# Nanobody designs against a Bacteroidota VOC family protein

The target was a VOC family protein from Bacteroidota.

Target sequence: MQTNSNKNNTTRFAPMLYLKNVADGIEFYKEAFNAKEIRRFSNDDGSVHVAEMTIENAMFHIHEEGSTTSKLSPATLGGTTTVLGIFVEDPDALMSKAIAAGATEISPMQDFDYGYRQGDIKDPFGHNWTFQKSI

Starting nanobody, numbered sequentially along the chain: QVQLQESGGGLVQPGGSLRLSCAASGSISSASFLGWYRQPPGKQREWVATIFRSGYTTYADSVKGRFAISRDNAKNTVYLQMNDLKPEDTAVYYCNAWRGGVSSWGQGTQVTVSS

Folding the sequences together gives this model.
């Protein structure tokens, strides 16, 4: 619970995930990650150019892939160099739901001595996620 | 209230093919995405394949290149074409639909790959 008594804290992190089809992404992340669609921006042909999504209160964007290397999806690029670590209320339940919806388990949910409970998955679009909480 | 029913399982020799079907009581065009899963003997259920509303398909590494998921919205049916079957593909196969925050599962169909 945060108050607005100090309005100068505007810095936040919102990664941009490139996908081959943003509409597919919206549907998957909503069903599998309990994500919410905040807004979308569509191309003239009705395909989705970019969507703004949240998981709990963490924002991320999903964007149709472009033509330059920095804007390719993992499916086109053959991999990714990042893991999206997200702290959530119940990482066990979220990871189980993601796997049930088609994510691949990379590392099982477990406690680590540095003070986190973490599990790793790869989503169907090739992006890597760590679901975690402090313990 | 969506009901899913799998069919097309059976006994097949290694290297053979089977086509599984999953008939739905409601429209599959309203599903966010559809999938096939399997439960090998004595193991937990594992994901096999997903088809999205756009037609995009994705597969578990163990079946990539051998299995193909598809759907026919007019027949309200999702399919799994399984080629080059191996003994490790022996399992009960389930179809699954995701709609509006709810997943629906079929009752399963047995596939046995044995010489």
């Amino acid at each position: 619970m945060q108050t607005n008594s100090n309005k100068n804290n505007t810095t936040r992190f919102a990664p941009m995930l490139y996908l081959k089809n943003v509409a597919d992404g919206i549907e998957f992340y909503k069903e599998a990650f309990n994500a919410k669609e905040i807004r979308r921006f569509s191309n003239d042909d009705g395909s989705v150019h970019v969507a703004e999504m949240t998981i709990e209160n963490a924002m991320f964007h999903i964007h149709e892939e472009g033509s330059t290397t920095s804007k390719l999806s993992p499916a086109t690029l053959g991999g990714t160099t990042t893991v999206l670590g997200i702290f959530v209320e119940d990482p066990d339940a979220l990871m189980s739901k993601a796997i049930a919806a088609g994510a691949t388990e990379i590392s099982p949910m477990q406690d680590f001595d540095y003070g986190y409970r973490q599990g790793d998955i790869k989503d169907p679009f090739g992006h890597n996620w760590t679901f975690q909480k402090s313990i | 209230q969506v009901q899913l029913q799998e069919s097309g399982g059976g006994l097949v020799q290694p290297g053979g093919s089977l086509r599984l079907s999953c008939a739905a009581s409601g429209s599959i065009s309203s599903a966010s995405f559809l999938g096939w899963y399997r439960q090998p003997p004595g193991k937990q259920r594992e994901w096999v394949a997903t088809i999205f509303r756009s037609g995009y398909t994705t597969y578990a590494d163990s079946v990539k290149g051998r299995f193909a998921i598809s759907r026919d919205n007019a027949k309200n049916t999702v399919y799994l074409q399984m080629n080059d079957l191996k003994p490790e593909d022996t399992a009960v196969y389930y179809c699954n639909a995701w709609r509006g925050g709810v997943s629906s599962w079929g009752q399963g169909t047995q596939v046995t790959v044995s010489s």

Nothing was measured in the lab: every structure was predicted, and each effect was judged from the computed interface.

## Trp98→Tyr

Trp98, in the nanobody's CDR3, rested against the target's helical residues Glu31, Ala100 and Ala101. Against the starting parent, the tyrosine variant lost on predicted affinity and was set aside.

Tyr98 hydrogen bonded to target Lys97 and the Glu31 backbone but no longer reached Ala100, and nanobody Ser54 lost its backbone hydrogen bond to target Asp24. In this parent, the new bonds apparently did not repay those losses.

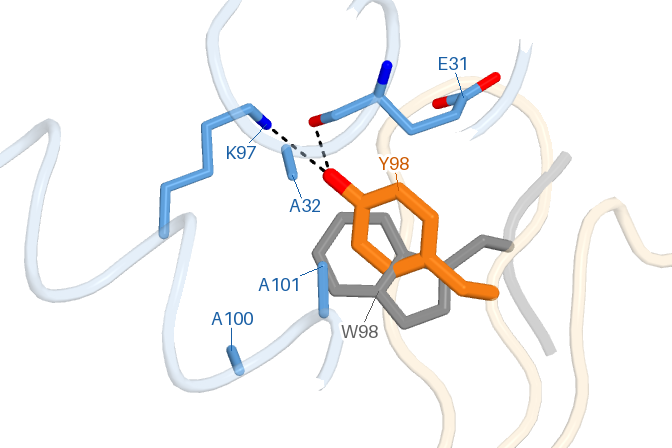
Trp98→Tyr, with the old side chain in gray, the new one in orange, and target Glu31, Ala32, Lys97, Ala100 and Ala101 in blue. These views use one predicted model apiece and draw its polar contacts as dashes; a bond that most other predictions lack is treated as absent in the text.

## Gly100→Asn

Gly100 in CDR3 hydrogen bonded to target Glu31 through its backbone. With asparagine there, the design was predicted to outperform the parent, and it became the new parent.

Asn100 kept the backbone bond and added no side-chain contact, so the contacts did not explain the gain. Replacing a flexible glycine may have steadied the loop.

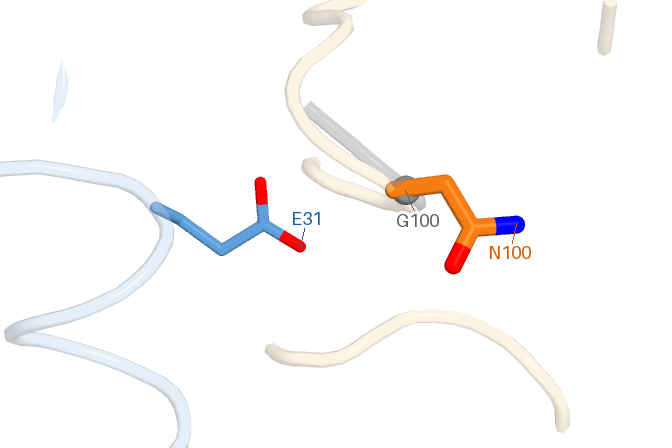
Gly100→Asn beside target Glu31.

## Thr57→Leu

Thr57 in CDR2 had no lasting contact with the target. Relative to the parent, leucine weakened the modelled association, and the design was dropped.

Leu57 did not engage the target either, which left the loss without an evident cause at the interface.

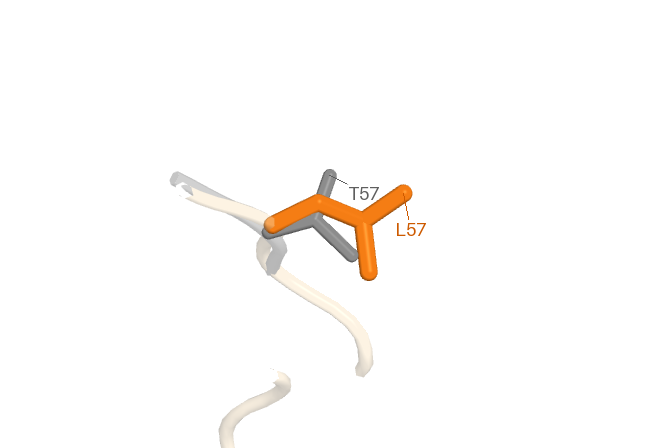
Thr57→Leu, with no target residue near enough to show.

## Phe33→Gln

Phe33 in CDR1 lay against target Phe28, Glu31 and Ala101. The glutamine variant's predicted affinity sank below the parent's, so phenylalanine stayed.

Gln33 exchanged that packing for a hydrogen bond to Glu31. In CDR3, Trp98 lost target Ala100, and the Asn100 and Gly101 backbones stopped bonding to Glu31. A flexible polar side chain probably covered this largely nonpolar patch less well than the ring had.

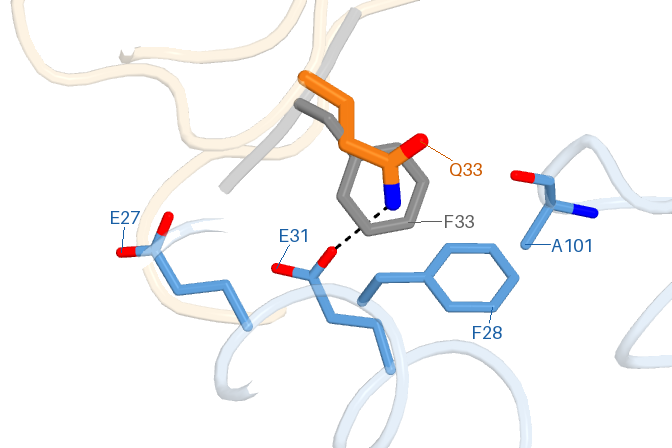
Phe33→Gln with target Glu27, Phe28, Glu31 and Ala101.

## Trp98→Ile

In the current parent, nanobody Trp98 contacted target Lys97, Ala100 and Ala101. With isoleucine, computed binding came out far weaker, and the change was discarded.

Ile98 touched only target Glu31, while nanobody Ser54 and Asn100 lost their backbone bonds to Asp24 and Glu31, respectively. A short, branched side chain likely could not span the helical surface as an aromatic ring could.

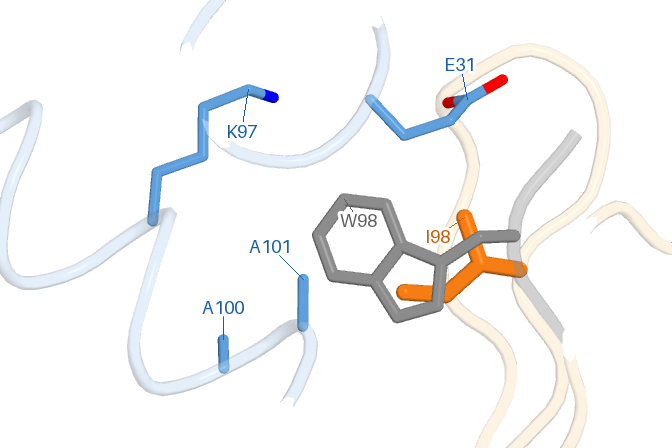
Trp98→Ile with target Glu31, Lys97, Ala100 and Ala101.

## Phe52→Tyr

Phe52 in CDR2 sat among target Asp24, Phe28, Pro124 and Phe125. With tyrosine, the nanobody was predicted to grip the target far worse, and the parent stood.

The variant could not be placed reliably on the target, so its contacts were unknown. The snug, mostly hydrophobic site may have offered the added hydroxyl neither room nor a well-placed partner.

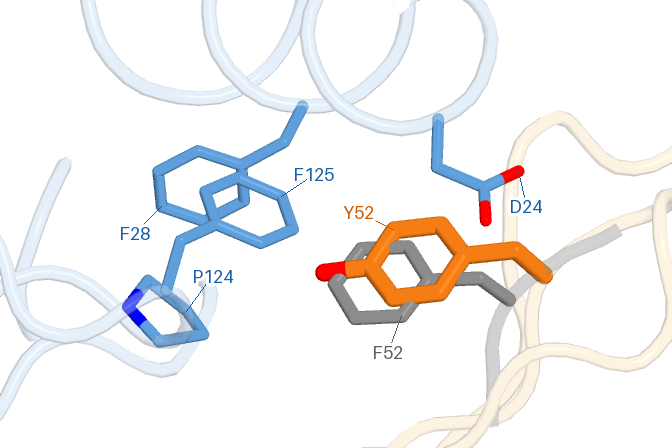
Phe52→Tyr with target Asp24, Phe28, Pro124 and Phe125.

## Tyr56→Gln

Tyr56 in CDR2 only grazed target Lys20, Asp24, Ala75, Pro124 and Phe125. Against the parent, the glutamine variant won on predicted affinity and was carried forward.

Gln56 hydrogen bonded to Asp24. In the nanobody's framework, Tyr37 gained a bond to the target's Ala101 backbone, and Trp47 settled against Pro124. Trading a bulky, loosely placed ring for an amide that could donate to the carboxylate probably let the surfaces fit more closely.

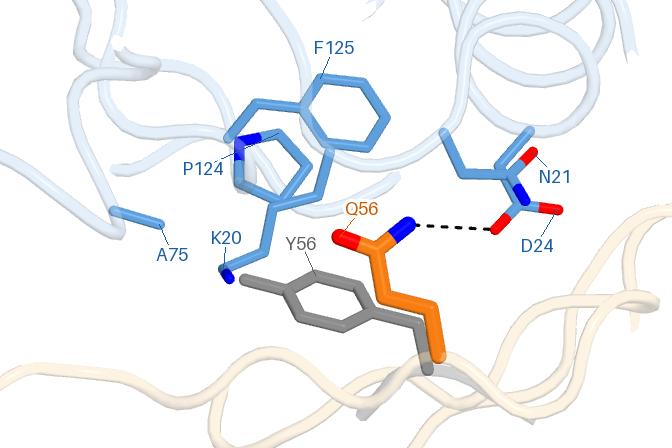
Tyr56→Gln with target Lys20, Asn21, Asp24, Ala75, Pro124 and Phe125.

## Ser32→Asn

Ser32 in CDR1 touched target Glu27 and hydrogen bonded to Glu31. Once asparagine replaced it, the parent was predicted to be the better binder and was retained.

Asn32 still met Glu27 but made no bond to Glu31. Serine's small hydroxyl seemed to suit the space beside these glutamates better than a longer amide.

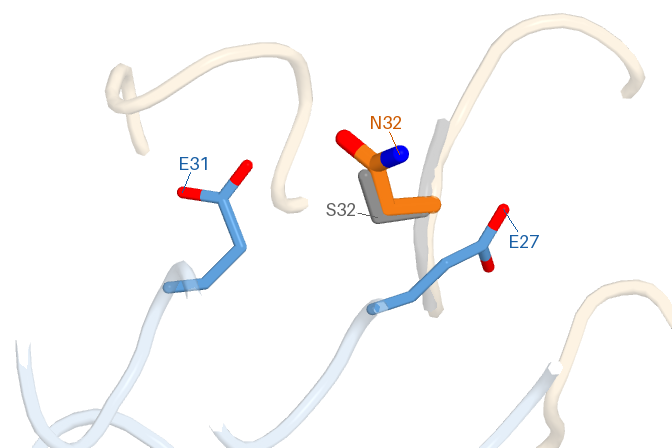
Ser32→Asn beside target Glu27 and Glu31.

## Phe33→Val

The ring of nanobody Phe33 covered target Phe28, Glu31 and Ala101. Relative to the parent, valine greatly weakened the predicted association and was not kept.

No dependable binding arrangement emerged. Taken with the glutamine design, this suggested that the position needed the reach and flat face of a ring, and that hydrophobicity alone was insufficient.

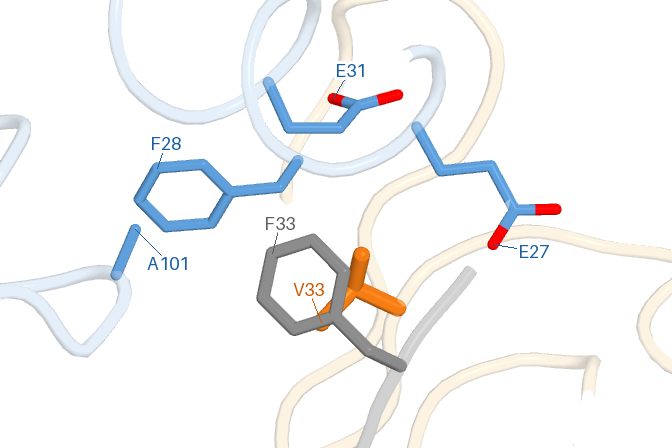
Phe33→Val with target Glu27, Phe28, Glu31 and Ala101.

## Ser54→Arg

Ser54 in CDR2 hydrogen bonded to target Asp24 through its backbone and its hydroxyl. The arginine variant's expected affinity fell far below the parent's, so serine remained.

The modelled complex was too uncertain to read contacts from. Although arginine complements aspartate in charge, its bulk probably disrupted a close fit that relied on a small side chain.

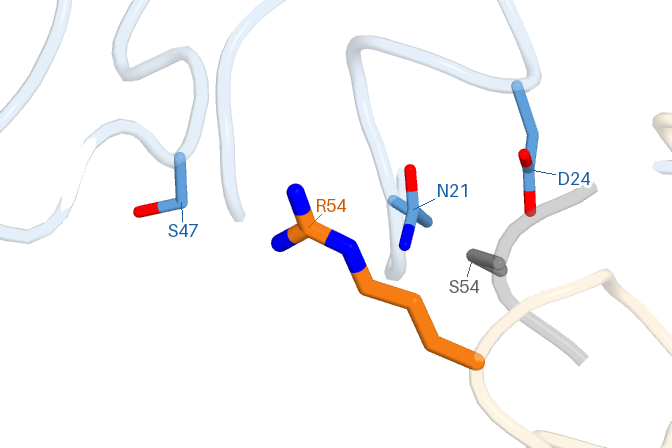
Ser54→Arg with target Asn21, Asp24 and Ser47.

## Thr58→Asn

Thr58 in CDR2 leaned on Pro124 in a target loop. With asparagine, predicted binding came out weaker than for the parent, and the change was dropped.

Asn58 still touched Pro124, and nanobody Ser32 gained packing against Glu31. However, framework Tyr37 lost its bonds to the target's Ala101 and Gly102 backbones, and Trp47 left Pro124. Threonine's branched shape may have helped seat the neighbouring framework.

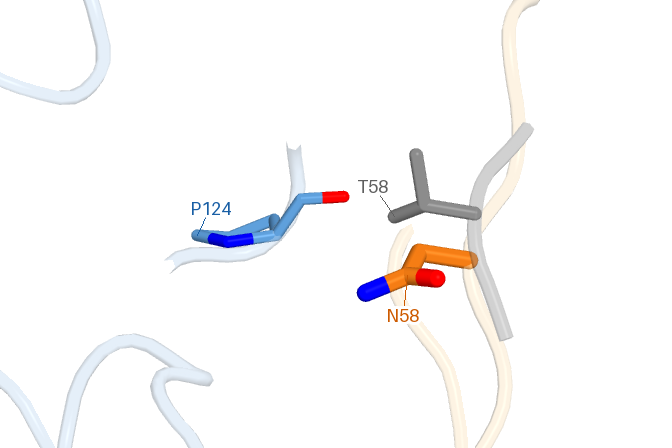
Thr58→Asn beside target Pro124.

## Val102→Arg

Val102 in CDR3 made only glancing contact with target Glu31. With arginine, the nanobody was predicted to grip the target better, and this design became the parent.

Arg102 was just as peripheral and formed no salt bridge, although nanobody Ser32 gained packing against Glu31. Longer-range attraction to the acidic helix was a plausible reason, but the direct contacts explained little.

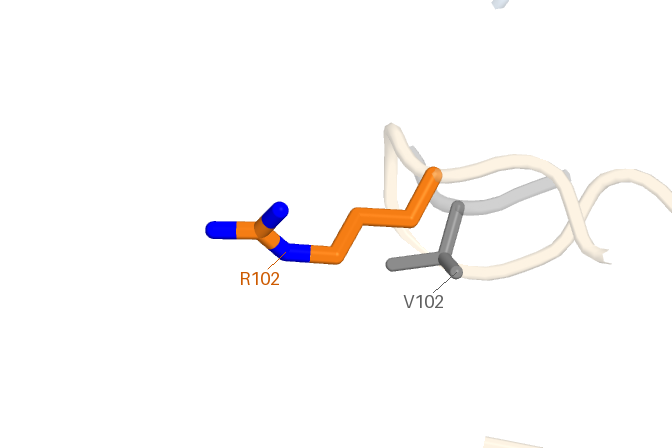
Val102→Arg, with no target residue close enough to be drawn.

## Arg53→Tyr

Arg53 in CDR2 lay along target Glu27 and formed a salt bridge with it. Against the parent, the tyrosine variant lost heavily on predicted affinity and was discarded.

Tyr53 merely brushed target Asp24. Nanobody Ser32 picked up a hydrogen bond to Glu27, but Ser54 lost its backbone bond to Asp24. Removing the charge pair probably loosened CDR2's hold on the helix.

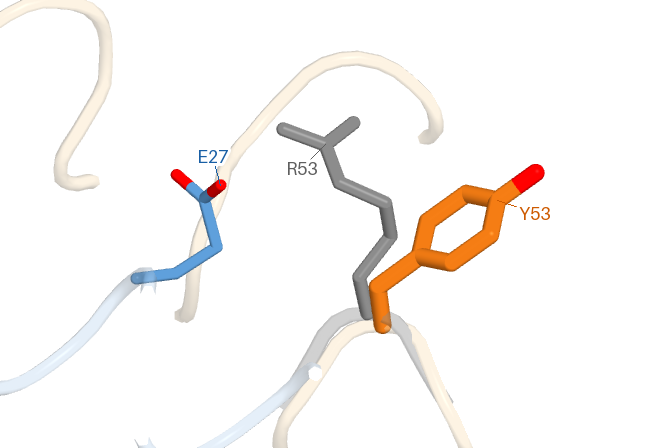
Arg53→Tyr beside target Glu27.

## Arg99→Ile

Arg99 in CDR3 scarcely reached target Glu31. With isoleucine in its place, the design was predicted to roughly match the parent, which stayed unchanged.

Ile99 had no persistent target contact. Nanobody Ser32 lost its hold on Glu31, and Trp98 lost Ala100, without evident cost. Unlike Arg53, this arginine had formed no salt bridge with the target, which may have made it dispensable.

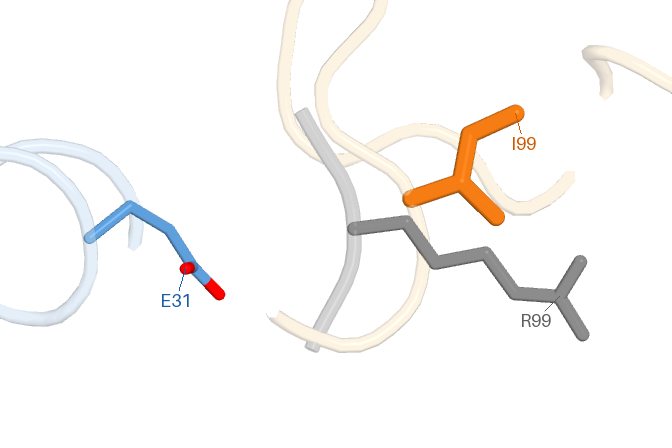
Arg99→Ile with target Glu31.

## Ser32→Asp

Nanobody Ser32 nestled against target Glu27 and Glu31, hydrogen bonding to the latter. Relative to the parent, aspartate sharply weakened the computed association and was rejected.

Asp32 still touched Glu27 but placed a negative charge near both glutamates. Nanobody Tyr37 gained packing against Gly102, whereas Arg53 lost its packing against Glu27, Ser54 its backbone bond to Asp24, and Trp98 its contact with Lys97. Charge repulsion likely explained why aspartate fared worse than the similarly sized asparagine.

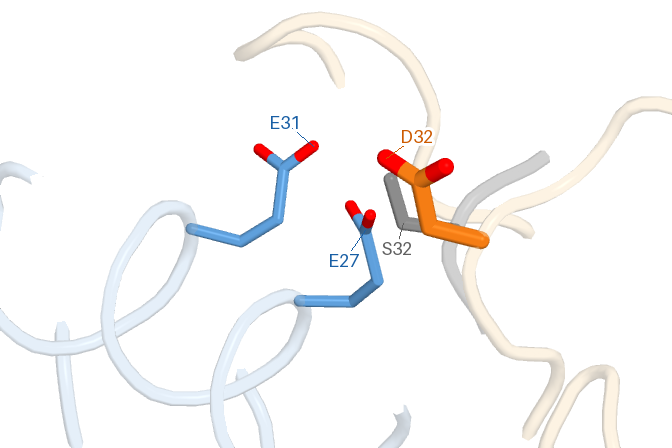
Ser32→Asp beside target Glu27 and Glu31.

## Ser30→Gly

Ser30 in CDR1 made no consistent contact with the target. The glycine variant's predicted affinity stayed about level with the parent's, and the change was not adopted.

Gly30 also stayed clear of the target, and only the packing of nanobody Ser32 against Glu31 was lost. The side chain at position 30 appeared to matter little.

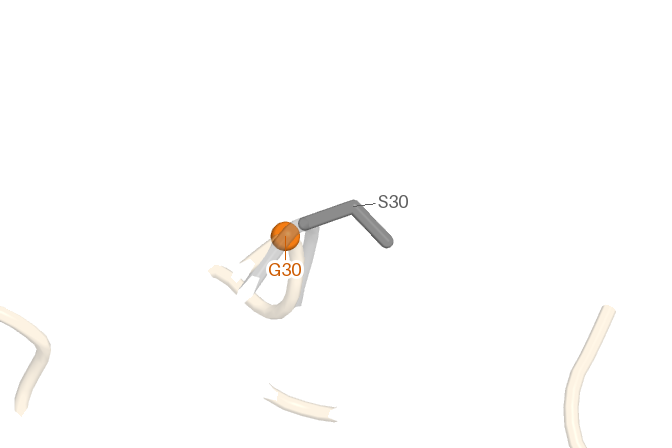
Ser30→Gly, with no target residue within drawing distance.

## Thr57→Leu and Trp98→Tyr

This design paired leucine at nanobody Thr57, which had no stable target contact, with tyrosine at Trp98, which touched target Glu31, Lys97, Ala100 and Ala101. With both changes, predicted binding came out stronger than for the parent, and both were carried forward.

Leu57 remained off the target, and Tyr98 kept Glu31 and Ala101. Nanobody Tyr37 gained packing against Gly102, and Gln56 against Phe125, while Ser32 let go of Glu31 and Arg53 lost its packing against Glu27.

The nanobody may have shifted toward the target's loops. Each change had lost when made alone in an earlier parent, so neither could take the credit. The gain could have come from their pairing or depended on the changes adopted in between.

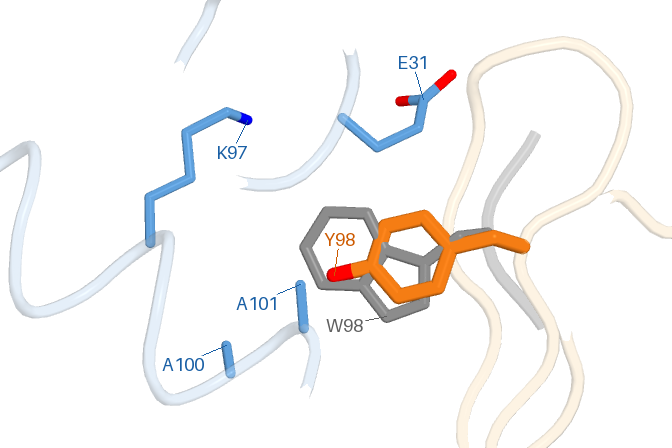
Trp98→Tyr in the paired design, with target Glu31, Lys97, Ala100 and Ala101.

## Phe52→Tyr and Thr58→Ala

In CDR2, Phe52 contacted target Asp24, Phe28 and Phe125, and Thr58 contacted Pro124. With tyrosine and alanine at these respective positions, the nanobody was predicted to grip the target far worse, and the parent was kept.

The variant had no trustworthy placement on the target. Tyr52 alone had behaved the same way and was the likely cause. Shortening residue 58 did not rescue it, and the alanine's own effect could not be separated.

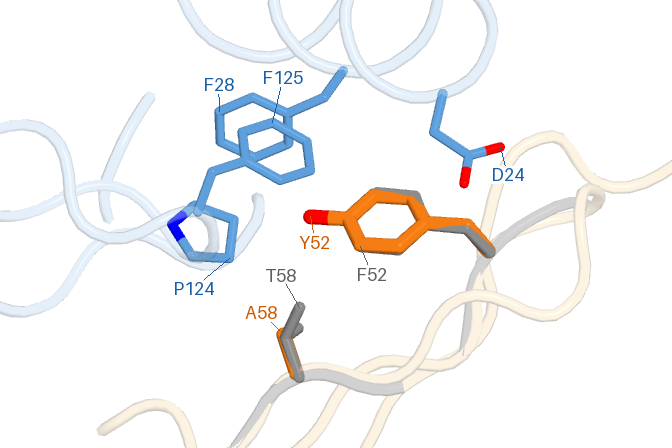
Phe52→Tyr and Thr58→Ala laid onto the parent's pose, with target Asp24, Phe28, Pro124 and Phe125.

## The best design and what the target favored

The best design carried Tyr56→Gln, Thr57→Leu, Trp98→Tyr, Gly100→Asn and Val102→Arg. It had a confidently modelled interface and was predicted to bind far better than the starting nanobody.

Final sequence: QVQLQESGGGLVQPGGSLRLSCAASGSISSASFLGWYRQPPGKQREWVATIFRSGQLTYADSVKGRFAISRDNAKNTVYLQMNDLKPEDTAVYYCNAYRNGRSSWGQGTQVTVSS

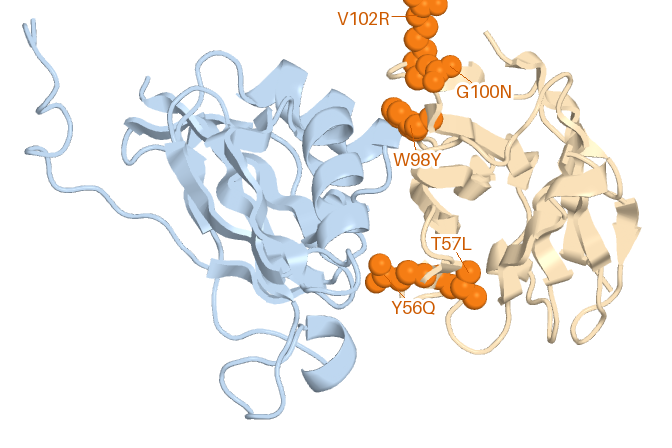
The whole final complex, with the target in pale blue, the nanobody in pale orange and the changed side chains as orange spheres.

Along the target's acidic helix, the predictions favored hydrogen bond donors and well-placed positive charge. On the nanobody, that meant a small Ser54 and the amide of Gln56 facing Asp24, Arg53 pairing with Glu27, and a small, neutral Ser32 beside the glutamates. Asn100 and Arg102 in CDR3 also helped, for reasons the contacts left open.

Over the nonpolar surface, the predictions favored aromatic rings: nanobody Phe33 against Phe28 and the adjacent Glu31, Phe52 against Phe28 and Phe125, and tryptophan or tyrosine at position 98 against Ala101, with the better of the two depending on the surrounding sequence. Nanobody Thr58 suited target Pro124. The framework contributed too, although it was never varied: Tyr37 bonded to the target backbone from Ala100 to Gly102, Trp47 covered Gly102 and Pro124, and Asp61 formed a salt bridge with Lys122.

In the nanobody, the predictions argued against removing the ring at position 33 or 98, adding a hydroxyl at 52, losing the charge at 53, placing a bulky residue at 54, using asparagine at 32 or 58, and putting an acidic side chain at 32, next to the target's glutamates.